Changing a nanobody against the FAD assembly factor SdhE

The target is the FAD assembly factor SdhE from Gammaproteobacteria: MDHNRLRWAARRGMLELDLLLTTFVERGYPQARPEDQARFERLLTCEDQDLFGWLMGRSEAPDAELRAIVAVVLDVCRAAP

The starting nanobody, numbered sequentially along its chain, is: QVQLQESGGGLVQAGGSLRLSCATSTHIDDLMLVAWFRQAPGKEREFVAVLRTFPDSTDYANSVKNRFTISRDNAKNTVYLQMNSLKPEDTAVYYCAAAERNGSYRRPESYDNWGQGTQVTVSS

Modelled complex:
């Protein structure tokens, strides 16, 4: 796994997204199950507007895999100091 | 500064095919996004297709899905757009664009570097 490339892909230039996504990259992704690691990588392929809506709770992701990883990212970010 | 050079445009009859090339001055993996946009006379540039280098993925405008394929050849530092089943409405100048930041890949404003464009003309 190339963690530097993951960190690079997580930076979107939006304060809210960058906070959530980079927190998960640093604190959640290394300990995540392989299934959730793959889901997170797929999440990174989505448009910023969609990510913002899902992570801010303004809309629901269209499939169960994306919904699952959105929940995991939010759980990790809520637990982070 | 990444330099982009498009080639492969031309005149083709409806139903025909063309392959566009975008030569980049750097390795493809040094870019996050490489995309194709097109602009018909009097219209805004519109998104056609994107290749994301990590995570490795592609996406397409609905109007070209299943007809166009974006791909790359890392050894040649080149991104391709294979255009099949061409229609007169595909007539436009096609532009290659690149960005270092992942994100809003459908918006032209997200791209830092642009080629000069190559004309594609599809006759009926």

Each effect rests on a model's assessment of a predicted interface, so structures and outcomes alike are computed, not measured.

What happens when the starting nanobody receives Arg52Tyr/Arg101Gln? The pair is predicted to be very harmful. In the starting design, Arg52 in the binding loop CDR2 lies against the target's Thr45 and hydrogen-bonds to its backbone, while Arg101 in CDR3 rests on the target's Arg12. The variant cannot be placed reliably on the target, so neither change can be singled out. The starting sequence remains the working design, the one each round builds on and is compared with.

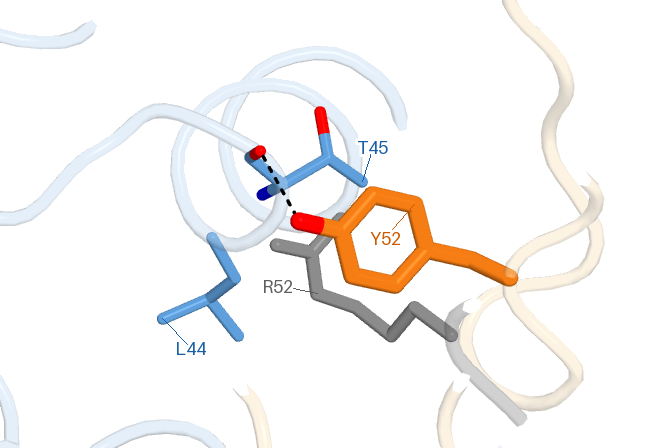
Arg52Tyr is shown near the target's Leu44 and Thr45, with the old side chain gray, the new one orange and target residues blue. Each close-up shows one of several predicted models, with close polar atoms joined by dashes; the text follows the consensus of the predictions, so the two can differ.

How does Asp30Trp/Tyr105Lys fare? It is predicted to be strongly harmful and is dropped. Position 30 in CDR1 only grazes the target's Trp8 with either side chain. In CDR3, Lys105 keeps tyrosine's contact and backbone hydrogen bond with the target's Glu47, and adds a bond to the backbone of Thr45. However, the nanobody's Arg106 loses its packing and salt bridge with Glu47, which may outweigh the new bond.

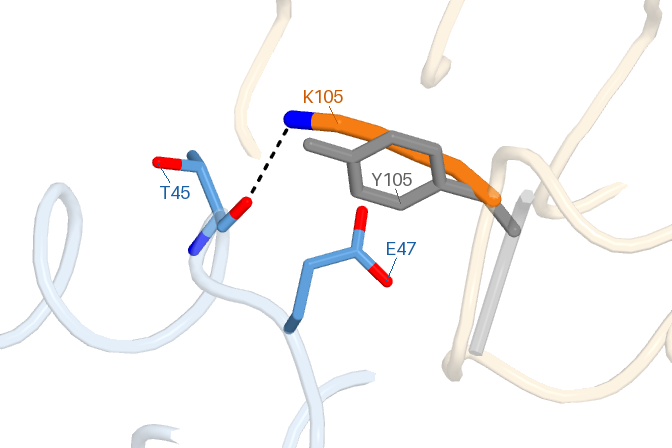
Tyr105Lys is shown with the target's Thr45 and Glu47.

What does Pro55Tyr/Arg106Tyr do? The prediction is that it is very harmful, so the working design stands. Pro55 in CDR2 sits against the target's helical residues Glu41, Leu44 and Thr45, and Arg106 pairs with the target's Glu47. No trustworthy arrangement emerges for the variant. One tyrosine replaces a compact, rigid ring and the other removes a positive charge, and either could be responsible.

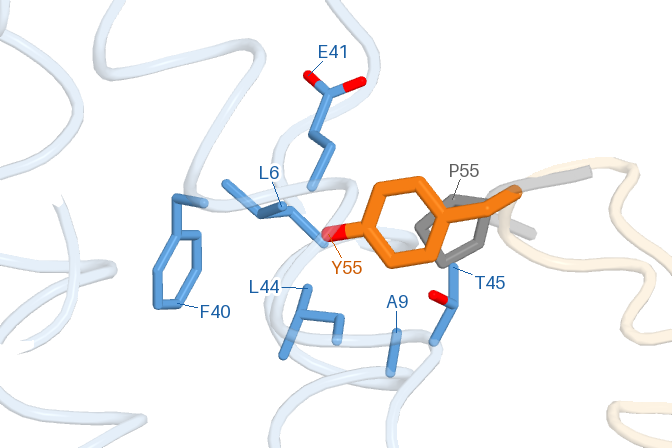
Pro55Tyr, laid onto the earlier design's pose, is shown among target residues including Glu41, Leu44 and Thr45.

Where does Asp30Ser/Asn102Arg lead? This pair is predicted to be highly harmful and is discarded. Asp30 has little contact to lose, but Asn102 in CDR3 hydrogen-bonds to the backbones of the target's Ala9 and Leu44 and lies against Ala9 and Arg12. The variant's position is uncertain. A long, charged arginine may not fit where a short amide bridges two helices, although that change is not tested alone.

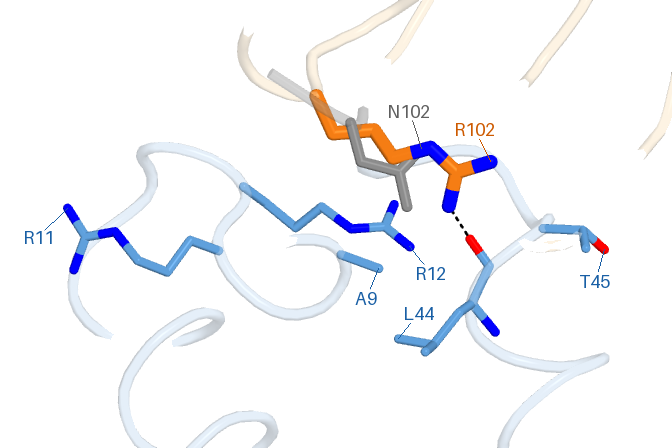
Asn102Arg is shown with the target's Ala9, Arg11, Arg12, Leu44 and Thr45.

What is the effect of Phe54Tyr/Arg101Tyr? It is predicted to be very harmful and is not kept. Tyr54 in CDR2 retains phenylalanine's contacts with the target's Met1, Arg5 and Leu6, and adds Ala9. Tyr101 gives up arginine's contact with the target's Arg12 and only brushes Trp8 and Arg11, while the nanobody's Tyr105 loses its backbone bond to Glu47. The visible losses are in CDR3, but the added hydroxyl at 54 could also carry a cost.

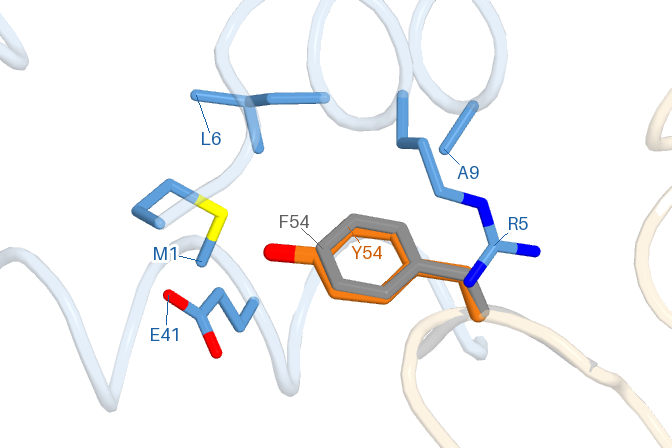
Phe54Tyr is shown with the target's Met1, Arg5, Leu6, Ala9 and Glu41.

What about Glu100Met on its own? This CDR3 change is predicted to be helpful. Glu100 uses its backbone to hydrogen-bond with the target's Trp8. Met100 keeps that bond and also lays its side chain against Trp8. A flexible, nonpolar methionine suits the broad tryptophan ring better than a charged carboxylate, which probably explains the gain. Met100 joins the working design.

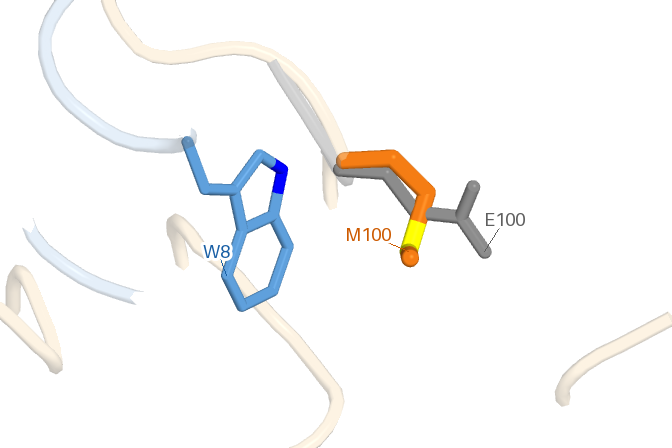
Glu100Met is shown beside the target's Trp8.

How does the working design respond to Tyr105Phe/Arg106Trp? The pair is predicted to be harmful and is set aside. Both new rings still touch the target's Glu47, but the backbone hydrogen bond from position 105 and the salt bridge from position 106 disappear. Tryptophan cannot complement a negative charge as arginine does, so it is a plausible cause, though this round cannot separate the changes.

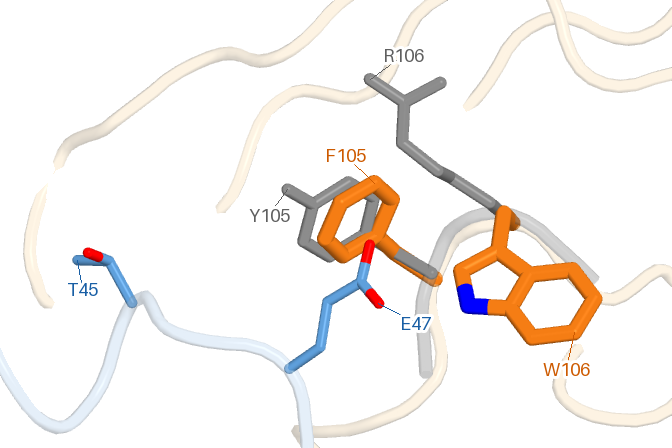
Tyr105Phe/Arg106Trp is shown with the target's Thr45 and Glu47.

What comes of Asp30Ser/Pro55Tyr? The combination is predicted to be severely harmful, and the working design is unchanged. Asp30's light touch on the target's Trp8 and Pro55's seat on Glu41, Leu44 and Thr45 give way to an unreliable placement. Both changes have appeared before, never alone. Because proline makes far more contact, crowding by Tyr55 is the likelier explanation.

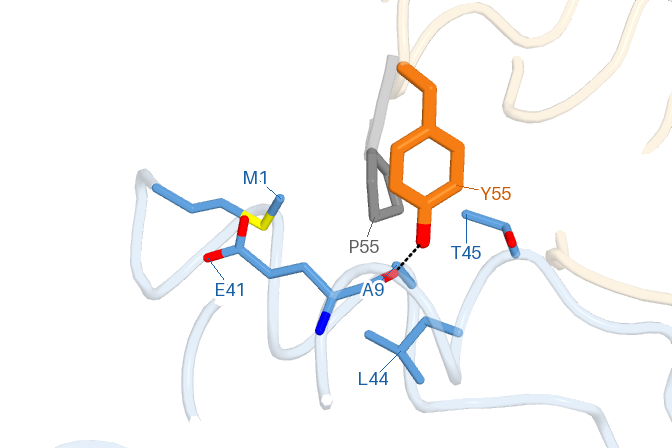
Pro55Tyr is shown with the target's Met1, Ala9, Glu41, Leu44 and Thr45.

What follows from Pro55Asn/Gly103Pro? It is predicted to be very harmful and goes no further. Asn55 only skims the target's Met1, Glu41 and Thr45, while position 103 in CDR3 goes from light contact with Arg12, Glu47 and Asp48 to Asp48 alone. The nanobody's Phe54 trades the target's Arg5 and Leu6 for Leu44, and its Arg101 leaves Arg12. New hydrogen bonds from its Asn102 to Arg12 and Ser104 to Glu47 apparently do not compensate. Moving a backbone constraint out of one loop and into another may distort both.

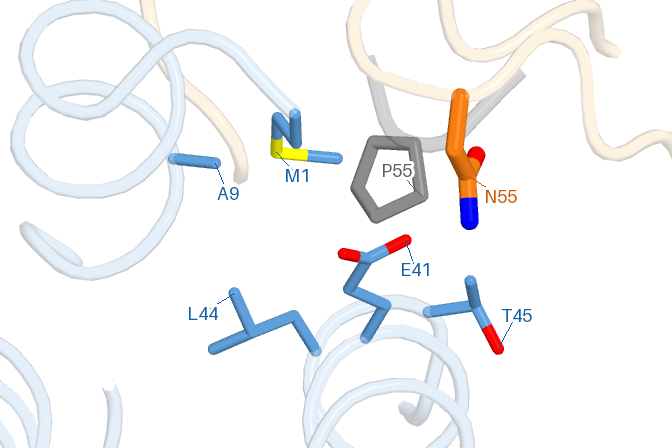
Pro55Asn is shown with the target's Met1, Ala9, Glu41, Leu44 and Thr45.

How does Arg52Phe/Tyr105Phe turn out? The model predicts it to be helpful. Phe52 stays against the target's Thr45 but gives up arginine's hydrogen bond, and Phe105 keeps both kinds of contact with Glu47. The nanobody's Arg101 now reaches the target's Arg11, and its Gly103 forms a backbone-to-backbone bond with Asp48, though contacts from Pro55 to Leu44 and from Asn102 to Ala9 are lost. The nonpolar rings may let CDR3 settle more favorably. Both enter the working design and share the credit.

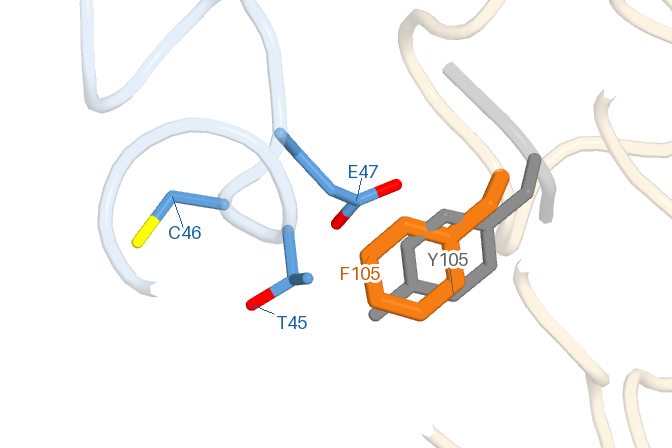
Tyr105Phe is shown with the target's Thr45, Cys46 and Glu47.

What do the CDR3 changes Ser104Arg/Asp112Ala bring? Together they are predicted to be helpful. By now Ser104 only brushes the target's Glu47 and Asp48, whereas the longer Arg104 reaches Gln49, resting against it and forming a hydrogen bond. The nanobody's Asp29 also gains contact with the target's Arg5, and its Phe105 with Cys46. Position 112 has no lasting target contact either way. Arginine's reach and its charge near two acidic residues offer the simplest explanation, but an indirect effect of Ala112 is possible. Both are carried forward.

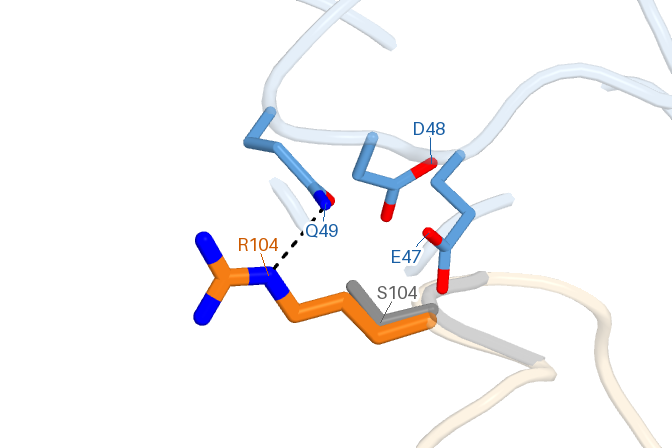
Ser104Arg is shown with the target's Glu47, Asp48 and Gln49.

What happens with Arg101Lys/Phe105Tyr? The pair is predicted to be harmful and is not adopted. Arg101 lies along the target's loop of Arg11, Arg12 and Gly13, which lysine only grazes. Tyr105 holds on to the target's Glu47 but not Cys46, and the nanobody's Asp29 loses Arg5. Since lysine is also positive, any advantage of arginine here probably comes from its broad, flat end rather than charge. The restored hydroxyl at 105 may contribute too.

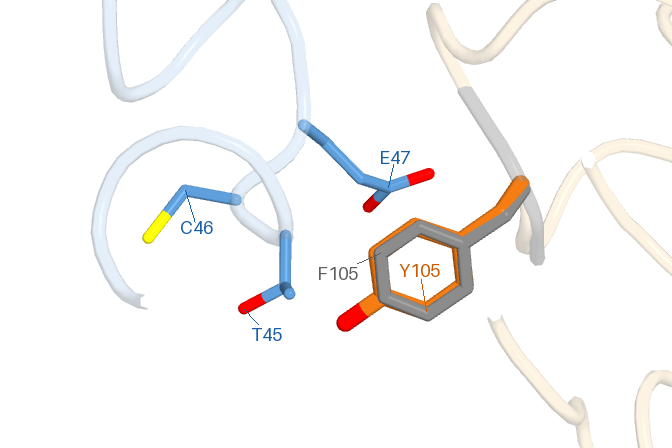
Phe105Tyr is shown with the target's Thr45, Cys46 and Glu47.

How do the CDR2 changes Phe52Arg/Thr53Val fare? They are predicted to be highly harmful, so the working design stays. Arg52 recovers its bond to the backbone of the target's Thr45. Valine resembles threonine in shape but has no hydroxyl, and the hydrogen bond from position 53 to the target's Arg5 is lost. The nanobody's Asp29, Gly103 and Phe105 also lose their links to Arg5, Asp48 and Cys46, respectively. Either change could drive this wider loosening.

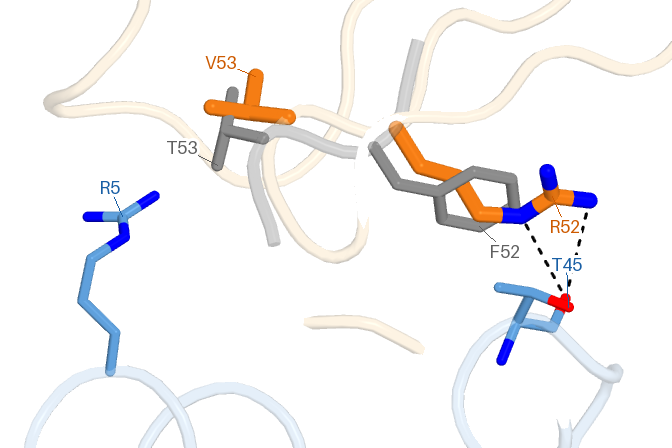
Phe52Arg/Thr53Val is shown with the target's Arg5 and Thr45.

What is the result of Arg104Ile/Phe105Leu? It is predicted to be very harmful and is left behind. Arg104 bonds to the target's Gln49 and Phe105 covers Cys46 and Glu47, but the variant has no dependable placement. Isoleucine's side chain cannot hydrogen-bond and leucine lacks a flat ring, so general greasiness seems insufficient for this stretch.

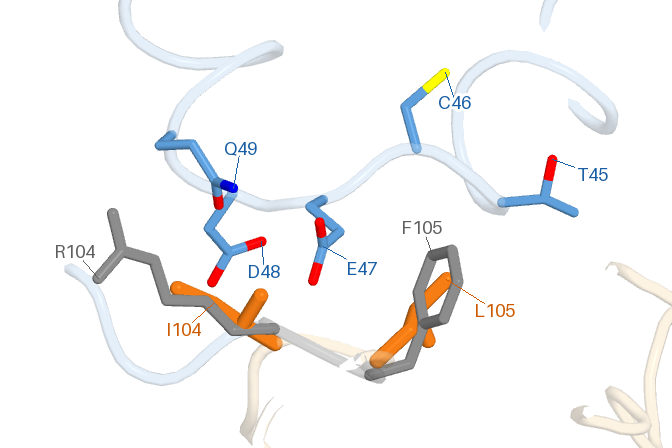
Arg104Ile/Phe105Leu, laid onto the earlier design's pose, is shown with the target's Thr45 through Gln49.

What does Phe52Tyr do by itself? This single change is predicted to be strongly harmful, and Phe52 stays. Tyrosine keeps the contact with the target's Thr45 and adds a hydrogen bond to its backbone, while the nanobody's Phe105 loses Cys46. Arg52 makes the same bond, and Phe105 likewise misses Cys46 in that variant. A polar tip at 52 may hold the nanobody in a way that seats CDR3 less well, although the contacts hardly explain so large an effect.

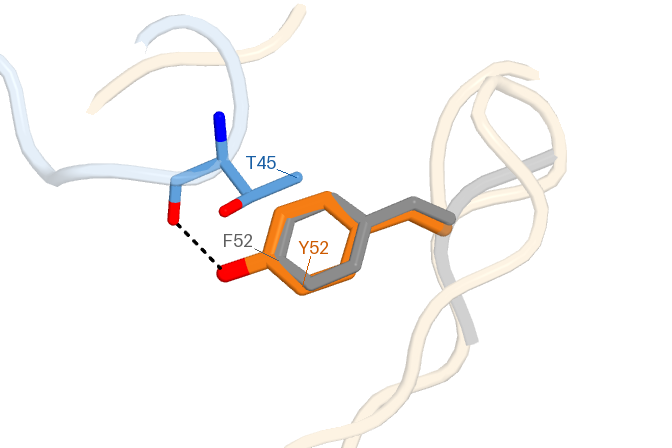
Phe52Tyr is shown beside the target's Thr45.

What about Leu31Arg/Met32Ser in CDR1? The prediction is again very harmful, and neither is kept. Leu31 lightly touches the target's Arg5 and Trp8, and Met32 rests on Trp8 and Ala9. The variant cannot be positioned with confidence. Serine may leave that nonpolar patch uncovered, and arginine may be repelled by the target's nearby arginines.

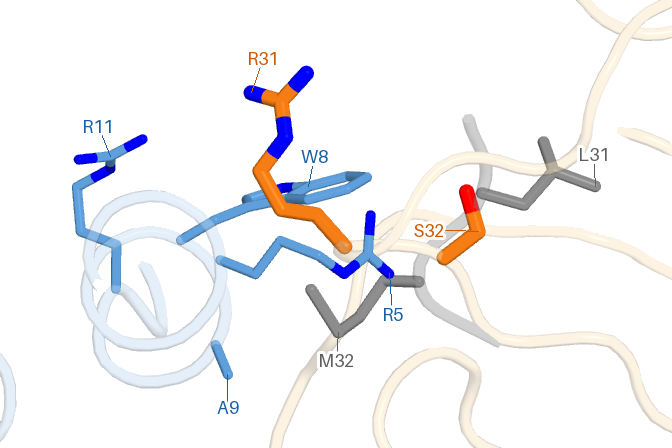
Leu31Arg/Met32Ser, laid onto the earlier design's pose, is shown with the target's Arg5, Trp8, Ala9 and Arg11.

How does Phe52Tyr/Arg107Met compare with the working design? It is predicted to be very harmful and is dropped. Tyr52 again bonds to the backbone of the target's Thr45, and the nanobody's Phe105 again loses Cys46. In CDR3, Met107 gives up arginine's faint contact with the target's Glu47. Tyr52 alone already carries a large penalty, so little can be concluded about position 107.

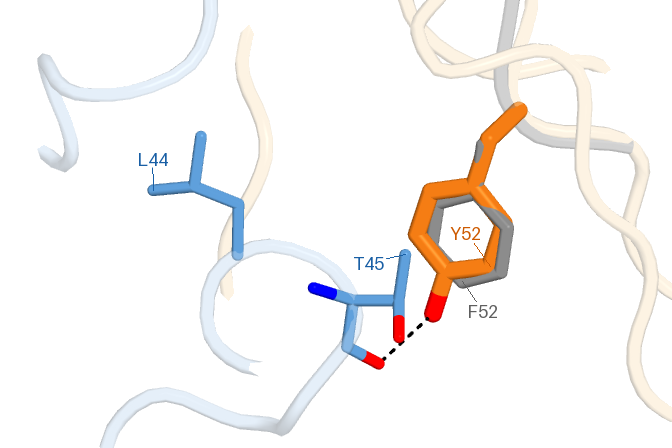
Phe52Tyr is shown with the target's Leu44 and Thr45.

What is the effect of Phe54His alone? It is predicted to be severely harmful, so Phe54 remains. In the working design this ring lies against the target's Arg5, Leu6, Ala9 and Glu41, spanning two helices. With histidine, no reliable complex emerges. The site appears to need a full-sized nonpolar ring, which also fits the poor result for the earlier pair containing Tyr54.

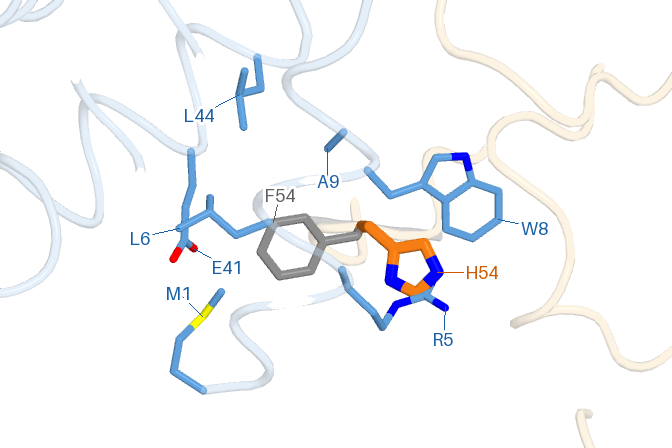
Phe54His, laid onto the earlier design's pose, is shown among target residues including Arg5, Leu6, Ala9 and Glu41.

Where does Asp30Ile/Phe52Val lead? The pair is predicted to be very harmful and is not taken up. Position 30 still only grazes the target's Trp8, and the small Val52 scarcely reaches Thr45. The nanobody's Pro55 and Ser57 gain contact with Leu44 and Thr45, but its Thr53 and Arg104 lose their bonds to Arg5 and Gln49, and its Phe54 leaves Leu6. The nanobody may shift to fill the space left by the ring, though Ile30 cannot be cleared.

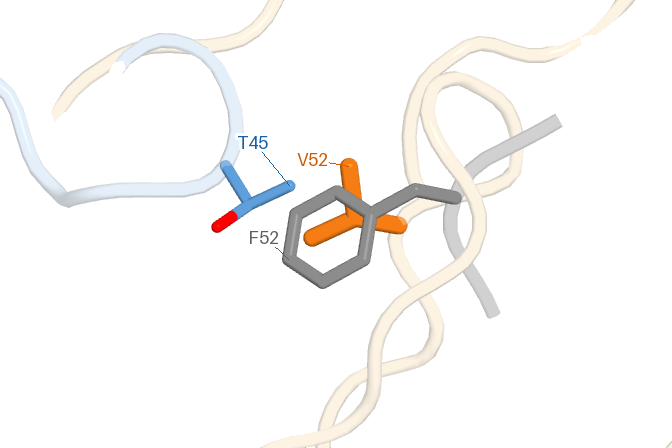
Phe52Val is shown beside the target's Thr45.

The best design overall carries Arg52Phe/Glu100Met/Ser104Arg/Tyr105Phe/Asp112Ala. It is predicted to be far better than the start, with a confidently modelled interface.

Its sequence is: QVQLQESGGGLVQAGGSLRLSCATSTHIDDLMLVAWFRQAPGKEREFVAVLFTFPDSTDYANSVKNRFTISRDNAKNTVYLQMNSLKPEDTAVYYCAAAMRNGRFRRPESYANWGQGTQVTVSS

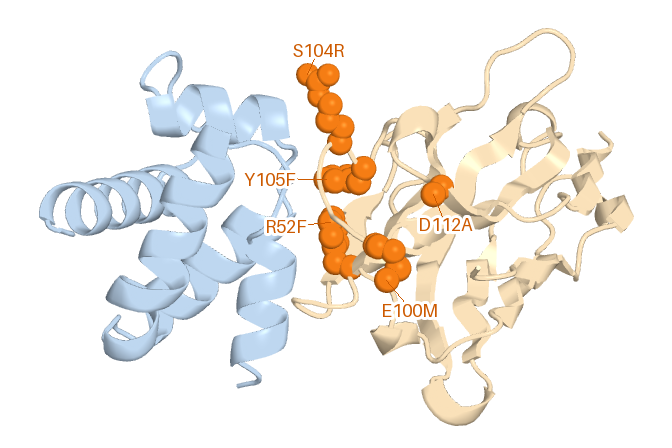
The whole final complex is shown with the target pale blue, the nanobody pale orange and the side chains that differ from the start as orange spheres.

Against SdhE, the predictions favor nonpolar cover for the helical surfaces. That means methionines at nanobody positions 32 and 100 against the target's Trp8, phenylalanine at 54 between the helices, compact proline at 55, and phenylalanine at 52 against the target's Thr45. Alongside these, the nanobody's Asp29 and Thr53 hydrogen-bond to the target's Arg5.

In CDR3, the predictions favor Arg101 along the target's Arg11 to Gly13 loop, a short Asn102 bonding to the backbone of Leu44, and Gly103 pairing with the backbone of Asp48. Arg104 reaches the target's Gln49, Phe105 covers Cys46 and Glu47, and Arg106 supplies the salt bridge to Glu47.

The clearest things to avoid are tyrosine at 52 and histidine at 54, each predicted to be very harmful alone. Evidence from paired changes also argues against shrinking 32 or 52, replacing Pro55 or Asn102, and removing the arginines at 101, 104 and 106. An added hydrogen bond is not favored for its own sake, since several variants gain one while losing contacts elsewhere and are predicted to fare much worse.